The binder covers a surface of loops, strands and a short helix, where lysines and arginines surround a small nonpolar patch. This surface belongs to large ribosomal subunit protein uL24 from the Parcubacteria group.

Target sequence: MKIKKGDNVLVIAGKDRGRKGKVLQALPKEQRVVVEGMNMRKRHTKPRRQGQKGQIVEKPAAFAISNVKLICEKCGKAVRVGYRVEEENKYRICKKCGAQV

Starting helical minibinder: GEDLSPAERRALAYEEAHNTLQAAAYQMGEVVEDNNPDDDDEFYMLRRRANRAMRRLEEIGPLPEYDRELREARAGFPRHIRRFREAVARRAA

This is the structural model for those sequences.
């Protein structure tokens, strides 16, 4: 998948458009990501013990990977990601500057 | 969410499709601006993604809070296609 856990990304769509954040989780089968501070949704936690009330917490929810662009550490820009295959290795490249990302 | 009403599920599905359309339109514009022949296939993929998102929005039905943003994304879509075709034609000349 073009986006991996730990990447810094720019959100390009939705209510968080224009914001940057770190990828906390990548979901390759769903083509979705969880990004720190993005797509925050309220959830009611389940009580840990009988008789306790659940709480309302805000958690970043997964959203489509197409809504983000990688921030390339070398050129500093939000970029599209390509692949380069050399021998038995496939690795990501920044389509703007060509650096391995 | 796990406990969403039918109305809430519909609104989230609409939001997701709307965001997909918005992102595809944004990236189509960038591909046109970059005018790199190596990216032509990416433009066609983005167009297909945008078309699918628009069909999903039509199936779900309108949500008023997104009307302005949807109108803006739809208006930009034909412009990106026109500009892409012009750029390709100029390279061929």
């Amino acid at each position: 998948m073009k986006i991996k856990k730990g990447d810094n990304v720019l959100v390009i769509a939705g209510k968080d458009r224009g914001r940057k954040g770190k990828v906390l989780q990548a979901l390759p089968k769903e083509q979705r990501v969880v990004v720190e501070g993005m797509n925050m949704r309220k959830r009611h936690t389940k009580p840990r013990r009988q008789g306790q009330k659940g709480q309302i917490v805000e958690k970043p929810a997964a959203f489509a990977i197409s809504n983000v662009k990688l921030i390339c550490e070398k050129c500093g820009k939000a970029v599209r990601v390509g692949y380069r295959v050399e021998e038995e290795n496939k690795y990501r490249i920044c389509k703007k500057c060509g650096a391995q990302v | 969410g796990e406990d969403l009403s039918p109305a809430e599920r519909r609104a989230l599905a609409y939001e997701e499709a709307h965001n997909t359309l918005q992102a595809a339109a944004y990236q189509m514009g960038e591909v046109v601006e970059d005018n790199n022949p190596d990216d032509d296939d990416e433009f066609y993929m983005l167009r297909r993604r945008a078309n699918r998102a628009m069909r999903r929005l039509e199936e779900i039905g309108p949500l008023p809070e997104y009307d302005r943003e949807l109108r803006e994304a739809r208006a930009g879509f034909p412009r990106h296609i026109r500009r892409f075709r012009e750029a390709v034609a100029r390279r061929a000349a």

Every structure and outcome here is computed rather than measured, with effects judged by comparing predicted interfaces. Each mutant is built from, and compared with, the incumbent: the best design so far.

## Mutant 1

Problem: In the binder's first helix, Thr20 grazes target Asn67 and Ala23 rests on target Ile12. What follows from changing threonine 20 to histidine and alanine 23 to phenylalanine?

Solution: The model finds binding far less likely, so the starting design stays. No reliable pose emerges. The rings may crowd a close approach to the target, though neither is tested alone.

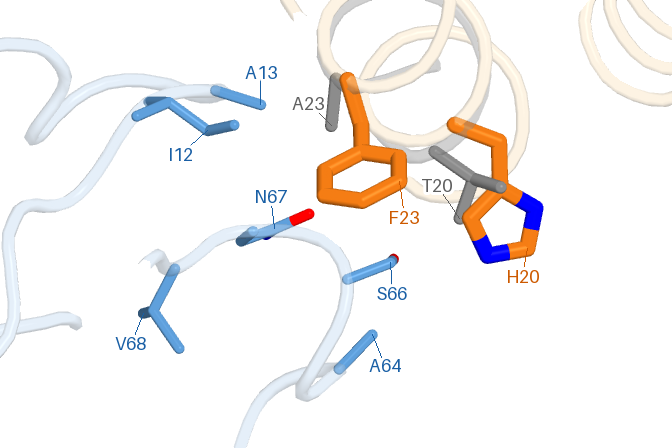
Alanine 23 to phenylalanine and threonine 20 to histidine, old side chains gray and new orange, with target residues including Ile12 and Asn67 in blue. Here and below, any dashes link polar atoms that lie close in one sampled model; the text goes by what most predictions agree on, which may be fewer bonds.

## Mutant 2

Problem: Binder Thr20 brushes target Asn67, while binder Glu30 forms a salt bridge with target Lys69. What about threonine 20 to leucine and glutamate 30 to tryptophan?

Solution: This mutant is far less likely to bind, by the model, and is dropped. Its placement is uncertain, but tryptophan cannot keep the salt bridge, a plausible cost.

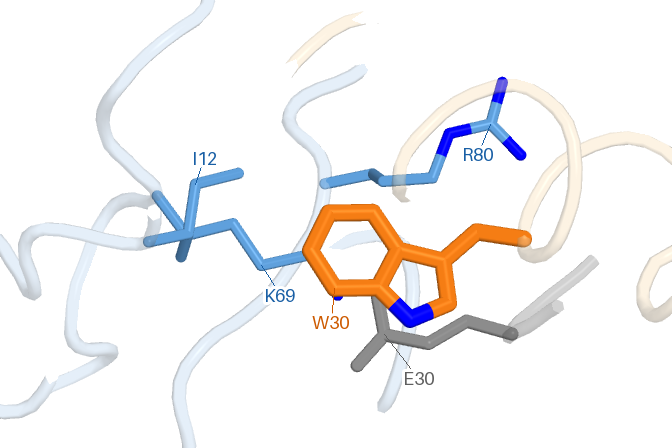
Glutamate 30 to tryptophan, with target Ile12, Lys69 and Arg80.

## Mutant 3

Problem: Glu42, in the binder's second helix, pairs with target Arg80 and Lys95; Ala73, in its third, has no lasting target contact. How do glutamate 42 to aspartate and alanine 73 to valine fare?

Solution: Predicted binding becomes more likely, and both substitutions carry forward. Asp42 keeps both salt bridges, Val73 still lacks a partner, and binder Glu2 loses its bridge to target Arg43. These contacts do not explain the gain.

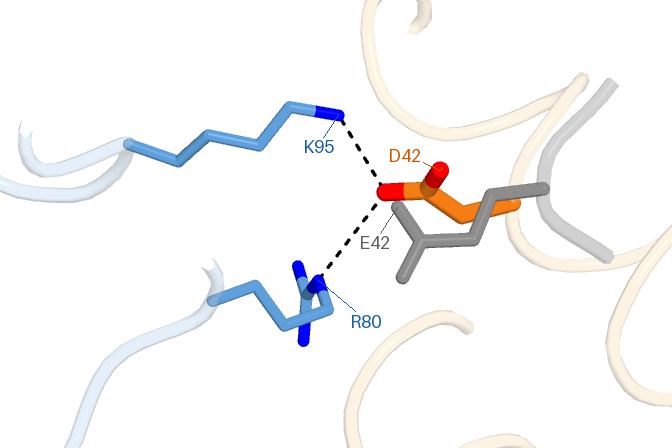
Glutamate 42 to aspartate, with target Arg80 and Lys95.

## Mutant 4

Problem: Binder Tyr26 and Gln27 lie against target Ile12, and binder Glu30 pairs with target Lys69. What comes of tyrosine 26 to serine, glutamine 27 to phenylalanine and glutamate 30 to glutamine?

Solution: The modelled chance of binding is about unchanged, so the incumbent stays. Ser26 and Phe27 still touch Ile12, Ser26 and Gln30 hydrogen-bond to Lys69, and binder Phe27, Gln30 and Val31 meet target Arg80. The additions may offset lost salt bridges to target Lys69 and Arg32.

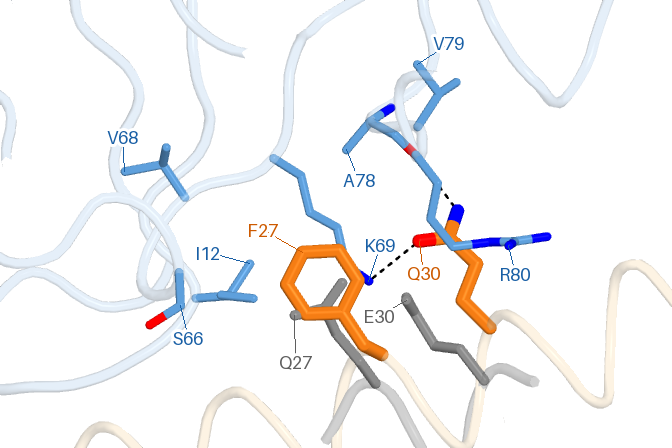
Glutamine 27 to phenylalanine and glutamate 30 to glutamine, with target Ile12, Lys69 and Arg80.

## Mutant 5

Problem: Binder Asn19 skims target Ala13, Gly14 and Asn67; binder Asp42 bridges target Arg80 and Lys95. What do asparagine 19 to histidine and aspartate 42 to arginine do?

Solution: They make binding far less likely in the model and are discarded. His19 settles against Ala13 and Gly14, while Arg42 puts positive charge beside Arg80. Trading two salt bridges for repulsion probably contributes.

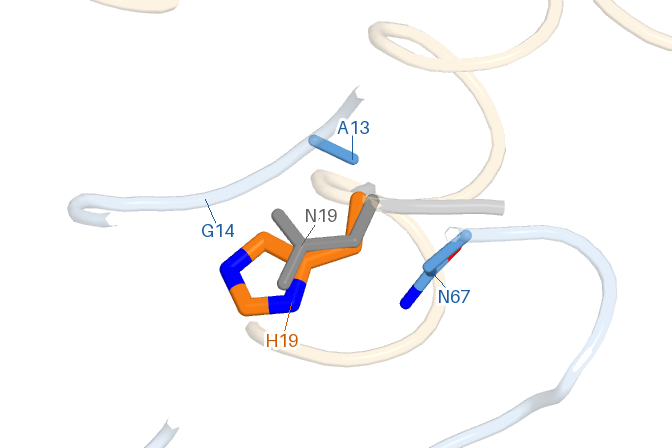
Asparagine 19 to histidine, with target Ala13, Gly14 and Asn67.

## Mutant 6

Problem: Given binder Asn19's light contact with target Ala13, Gly14 and Asn67, what does asparagine 19 to arginine do alone?

Solution: The incumbent holds, as the mutant is predicted far less likely to bind. Arg19 hydrogen-bonds to target Asn39 and Asn67 but approaches target Arg41. Repulsion between like charges appears to outweigh the new bonds.

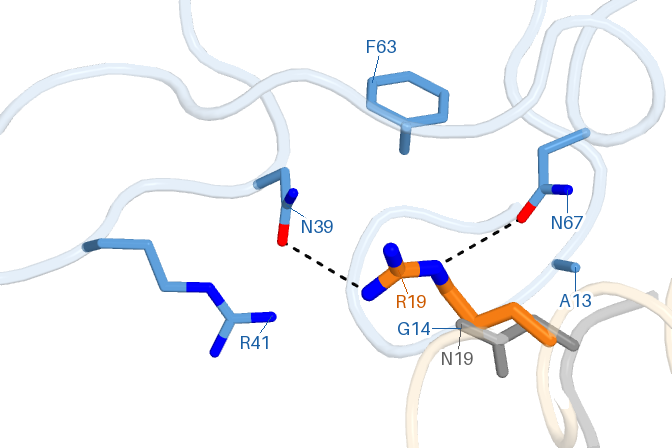
Asparagine 19 to arginine, with target Asn39, Arg41 and Asn67.

## Mutant 7

Problem: Binder Gln22 touches target Ala13 and hydrogen-bonds to the target's Gly14 backbone; binder Asn19 grazes both residues. How about asparagine 19 to tryptophan and glutamine 22 to tryptophan?

Solution: Binding is less likely, by the model, and neither is kept. Both rings lie on target Ala13 and Arg17, but the backbone bond disappears and binder Tyr26 leaves target Ile12. The added packing seems insufficient compensation.

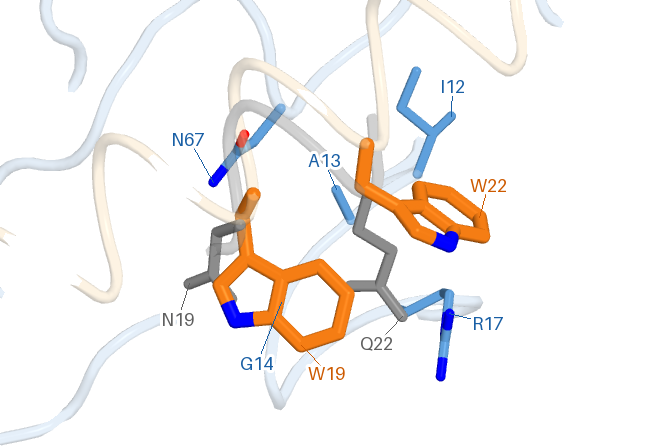
Glutamine 22 to tryptophan and asparagine 19 to tryptophan, with target Ala13, Gly14 and Arg17.

## Mutant 8

Problem: Binder Ala23 and Tyr26 cover target Ile12, and binder Asp39 bridges target Arg80 and Lys95. What happens with alanine 23 to aspartate, tyrosine 26 to proline and aspartate 39 to alanine?

Solution: The computed likelihood of binding falls steeply, and the incumbent remains. The model cannot place this mutant reliably. Each substitution is suspect: aspartate brings charge to a nonpolar contact, proline disrupts helices, and alanine forms no salt bridges.

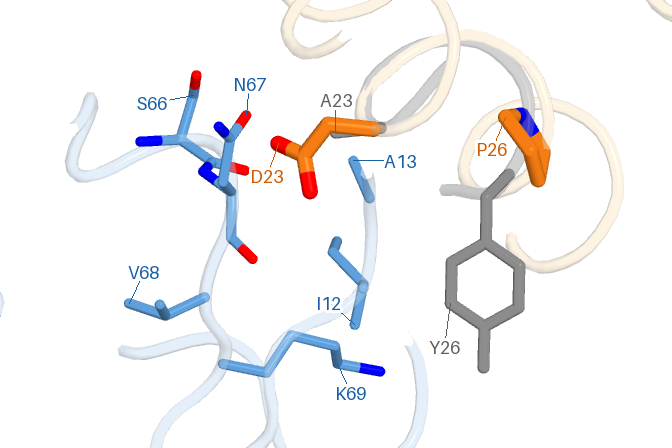
Alanine 23 to aspartate and tyrosine 26 to proline, overlaid on the incumbent's pose, with target Ile12 and Lys69.

## Mutant 9

Problem: Binder Gln22 sits against target Ala13 and bonds to the target's Gly14 backbone. Does glutamine 22 to glutamate matter?

Solution: The model rates this mutant more likely to bind, and it becomes the incumbent. Glu22 preserves both contacts and adds packing and a salt bridge with target Arg17. Glutamate has nearly glutamine's shape, so it probably supplies a complementary charge without disturbing the fit.

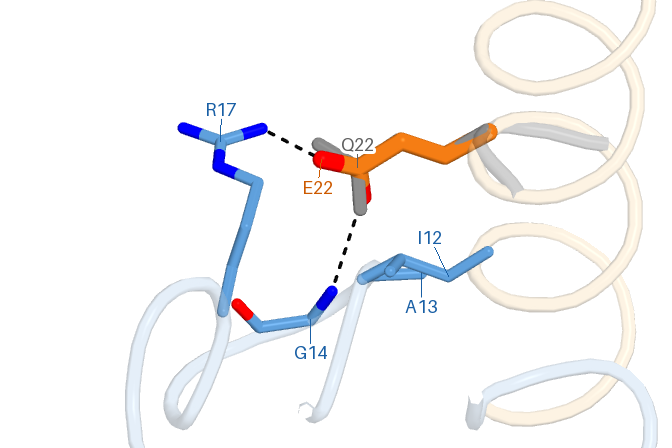
Glutamine 22 to glutamate, with target Ala13, Gly14 and Arg17.

## Mutant 10

Problem: Binder Asn19 now rests on target Ala13, Glu22 pairs with target Arg17, and Glu30 with target Lys69 and Arg80. What results from asparagine 19 to serine, glutamate 22 to arginine and glutamate 30 to glutamine?

Solution: Far less likely to bind in the prediction, the mutant is set aside. It has no dependable pose. Removing two acids and adding an arginine presumably suits this positive surface poorly.

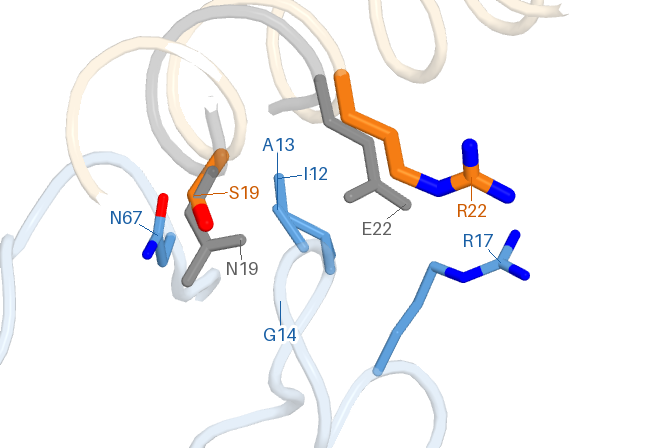
Glutamate 22 to arginine and asparagine 19 to serine, with target Ala13 and Arg17.

## Mutant 11

Problem: Binder Glu16 pairs with target Arg32, Glu22 with target Arg17, and Asp39 with target Arg80 and Lys95. How do glutamate 16 to tryptophan, glutamate 22 to aspartate and aspartate 39 to serine compare?

Solution: By the model, binding is much less likely; the incumbent stands. Trp16 lies against target Arg32, Phe63 and Ala64, and Ser39 hydrogen-bonds to Arg80. The shorter Asp22 keeps Arg17 but misses the target's Gly14 backbone. Losing that bond and several salt bridges may explain the drop.

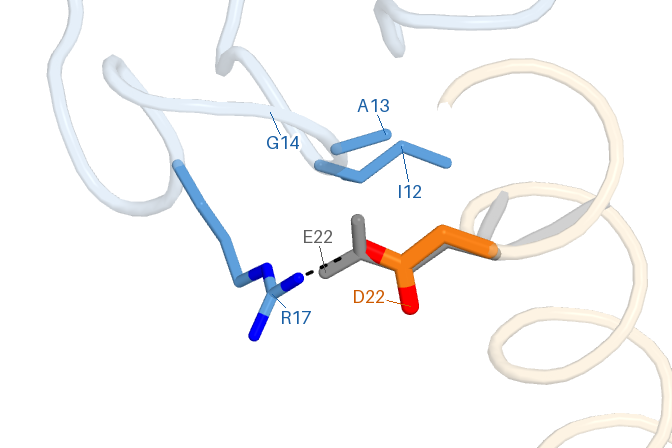
Glutamate 22 to aspartate, with target Gly14 and Arg17.

## Mutant 12

Problem: Binder Gln27 contacts target Ile12, and binder Asp42 bridges target Arg80 and Lys95. What is the effect of glutamine 27 to tryptophan with aspartate 42 to glutamate?

Solution: The pair leaves predicted binding far less likely and is not adopted. Without a trustworthy pose, there are no contacts to explain why.

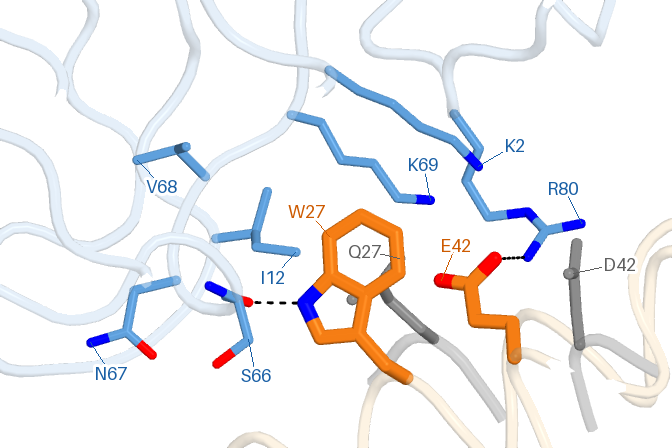
Glutamine 27 to tryptophan and aspartate 42 to glutamate, with target Ile12, Lys69 and Arg80.

## Mutant 13

Problem: Binder Glu22 holds target Gly14 and Arg17, Ala23 meets target Ile12, and Glu30 bridges target Lys69 and Arg80. What about glutamate 22 to isoleucine, alanine 23 to glutamine and glutamate 30 to aspartate?

Solution: The incumbent stays, since the model makes this mutant much less likely to bind. Its pose is unresolved. One possible cause is that isoleucine's side chain can make neither of Glu22's polar interactions.

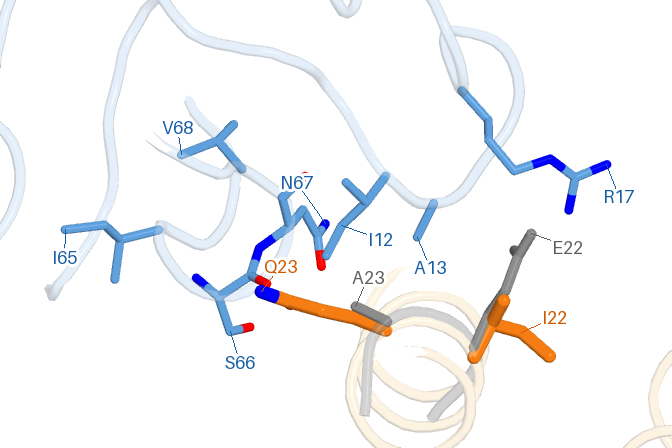
Glutamate 22 to isoleucine and alanine 23 to glutamine, overlaid on the incumbent's pose, with target Ile12 and Arg17.

## Mutant 14

Problem: Binder Asn19 touches target Ala13, and binder Glu30 pairs with target Lys69 and Arg80. Where do asparagine 19 to aspartate and glutamate 30 to methionine lead?

Solution: Modelled binding becomes far less likely, and both are dropped. No convincing pose appears. Net charge is unchanged, which suggests that the placement of an acid matters.

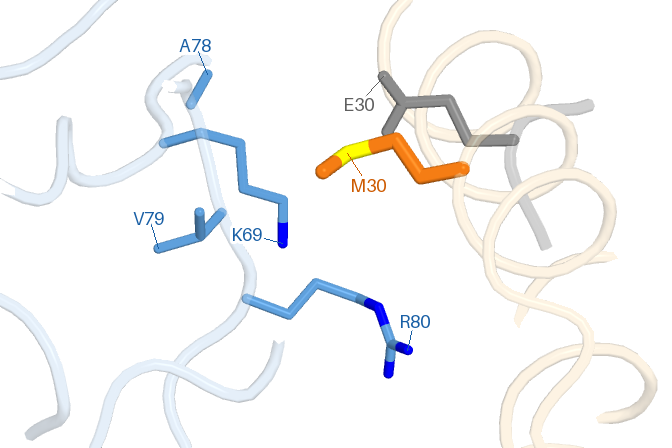
Glutamate 30 to methionine, with target Lys69 and Arg80.

## Mutant 15

Problem: Binder Asn19 meets target Ala13, Glu22 holds target Gly14 and Arg17, and Asp39 bridges target Arg80 and Lys95. What follows asparagine 19 to phenylalanine, glutamate 22 to threonine and aspartate 39 to glutamine?

Solution: The predicted chance of binding drops sharply, leaving the incumbent in place. Phe19 rests on Gly14, Thr22 only grazes Ala13, and Gln39 hydrogen-bonds to Arg80. Small gains elsewhere apparently cannot replace the lost salt bridges, including binder Asp34's to Arg80.

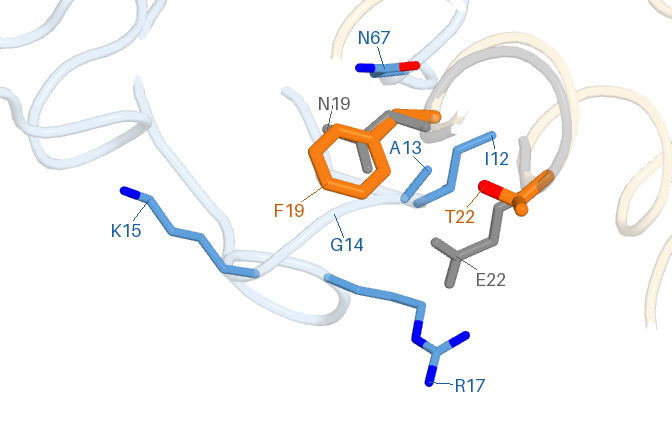
Glutamate 22 to threonine and asparagine 19 to phenylalanine, with target Ala13, Gly14 and Arg17.

## Mutant 16

Problem: Binder Glu16 pairs with target Arg32, while binder Asp39 and Asp42 share target Arg80 and Lys95. What comes of glutamate 16 to leucine, aspartate 39 to histidine and aspartate 42 to leucine?

Solution: The model judges binding far less likely, so none is kept. The binder adopts another pose, with Leu16 on target Ile12 and Ala13, and Leu42 on target Lys29. The three acids may together help set its orientation.

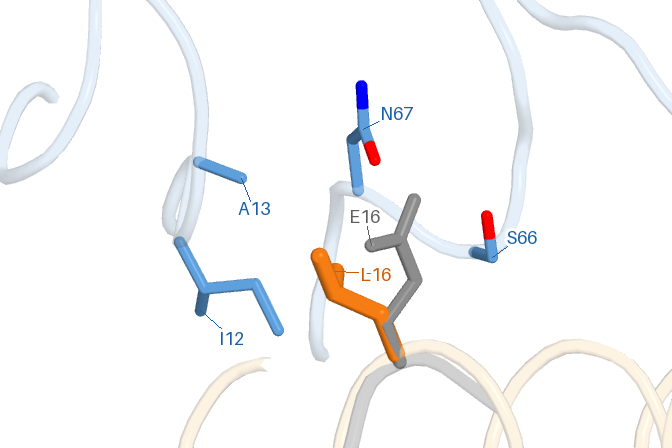
Glutamate 16 to leucine, with the old binder overlaid on the new pose, near target Ile12 and Ala13.

## Mutant 17

Problem: Binder Ala25 has no lasting target contact, Gln27 touches target Ile12, and Asp42 bridges target Arg80 and Lys95. How do alanine 25 to valine, glutamine 27 to tryptophan and aspartate 42 to glutamate fare?

Solution: This mutant is more likely to bind, by the model, and takes over as incumbent. Trp27 spreads across target Ile12, Lys69 and Arg80 and hydrogen-bonds to the target's Ser66 backbone; its broad ring plausibly suits those side chains' nonpolar parts. Binder Tyr26 gains a hydrogen bond to Lys69, and binder Ala23 shifts to Ser66. Glu42 bridges only Arg80, and binder Glu30 only Lys69.

Val25 alone separates this design from mutant 12, so it makes the difference in this combination. It has no persistent target contact either, and may act by adjusting the binder's own packing.

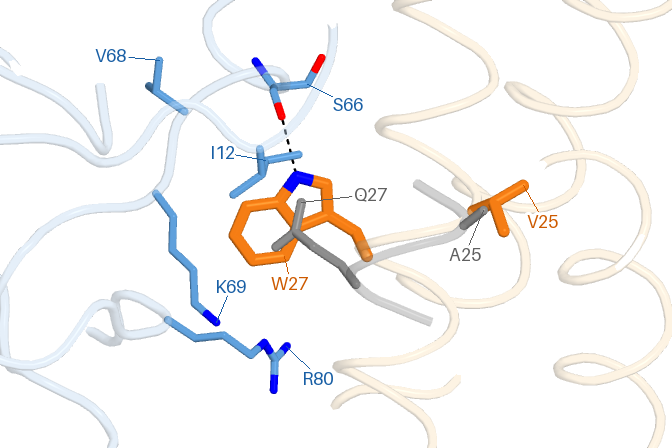
Glutamine 27 to tryptophan and alanine 25 to valine, with target Ile12, Ser66, Lys69 and Arg80.

## What the target wants

Mutant 17 is the best design overall, predicted far more likely to bind than the start. It carries Glu22, Val25, Trp27 and Val73, with position 42 back at glutamate.

Final sequence: GEDLSPAERRALAYEEAHNTLEAAVYWMGEVVEDNNPDDDDEFYMLRRRANRAMRRLEEIGPLPEYDRELREVRAGFPRHIRRFREAVARRAA

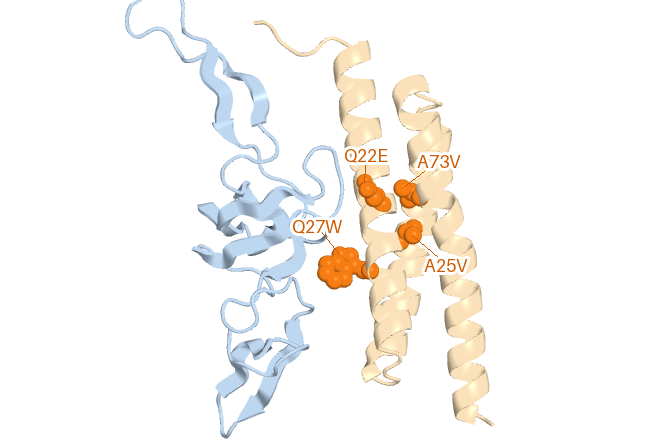
The final complex, target pale blue and binder pale orange, with side chains that differ from the start as orange spheres.

The predictions favor acids placed opposite the target's positive side chains. The clearest case is glutamate at binder position 22, which reaches both Arg17 and the Gly14 backbone of the target. Binder Glu15 pairs with target Arg41, binder Glu69 with target Arg17, and binder Glu30 with target Lys69, although glutamine at 30 is tolerated in one combination. Acids at binder positions 34, 39 and 42 gather around target Arg80, with Asp39 also reaching target Lys95.

Over target Ile12 and Lys69, the model favors binder Tyr26 and Trp27, with the tryptophan succeeding only alongside Val25. Small residues at binder positions 20 and 23 and asparagine at 19 look safest, though most of their replacements come with other substitutions. The predictions argue against arginine at binder positions 19, 22 or 42, against stripping away several acids at once, and probably against proline in the first helix.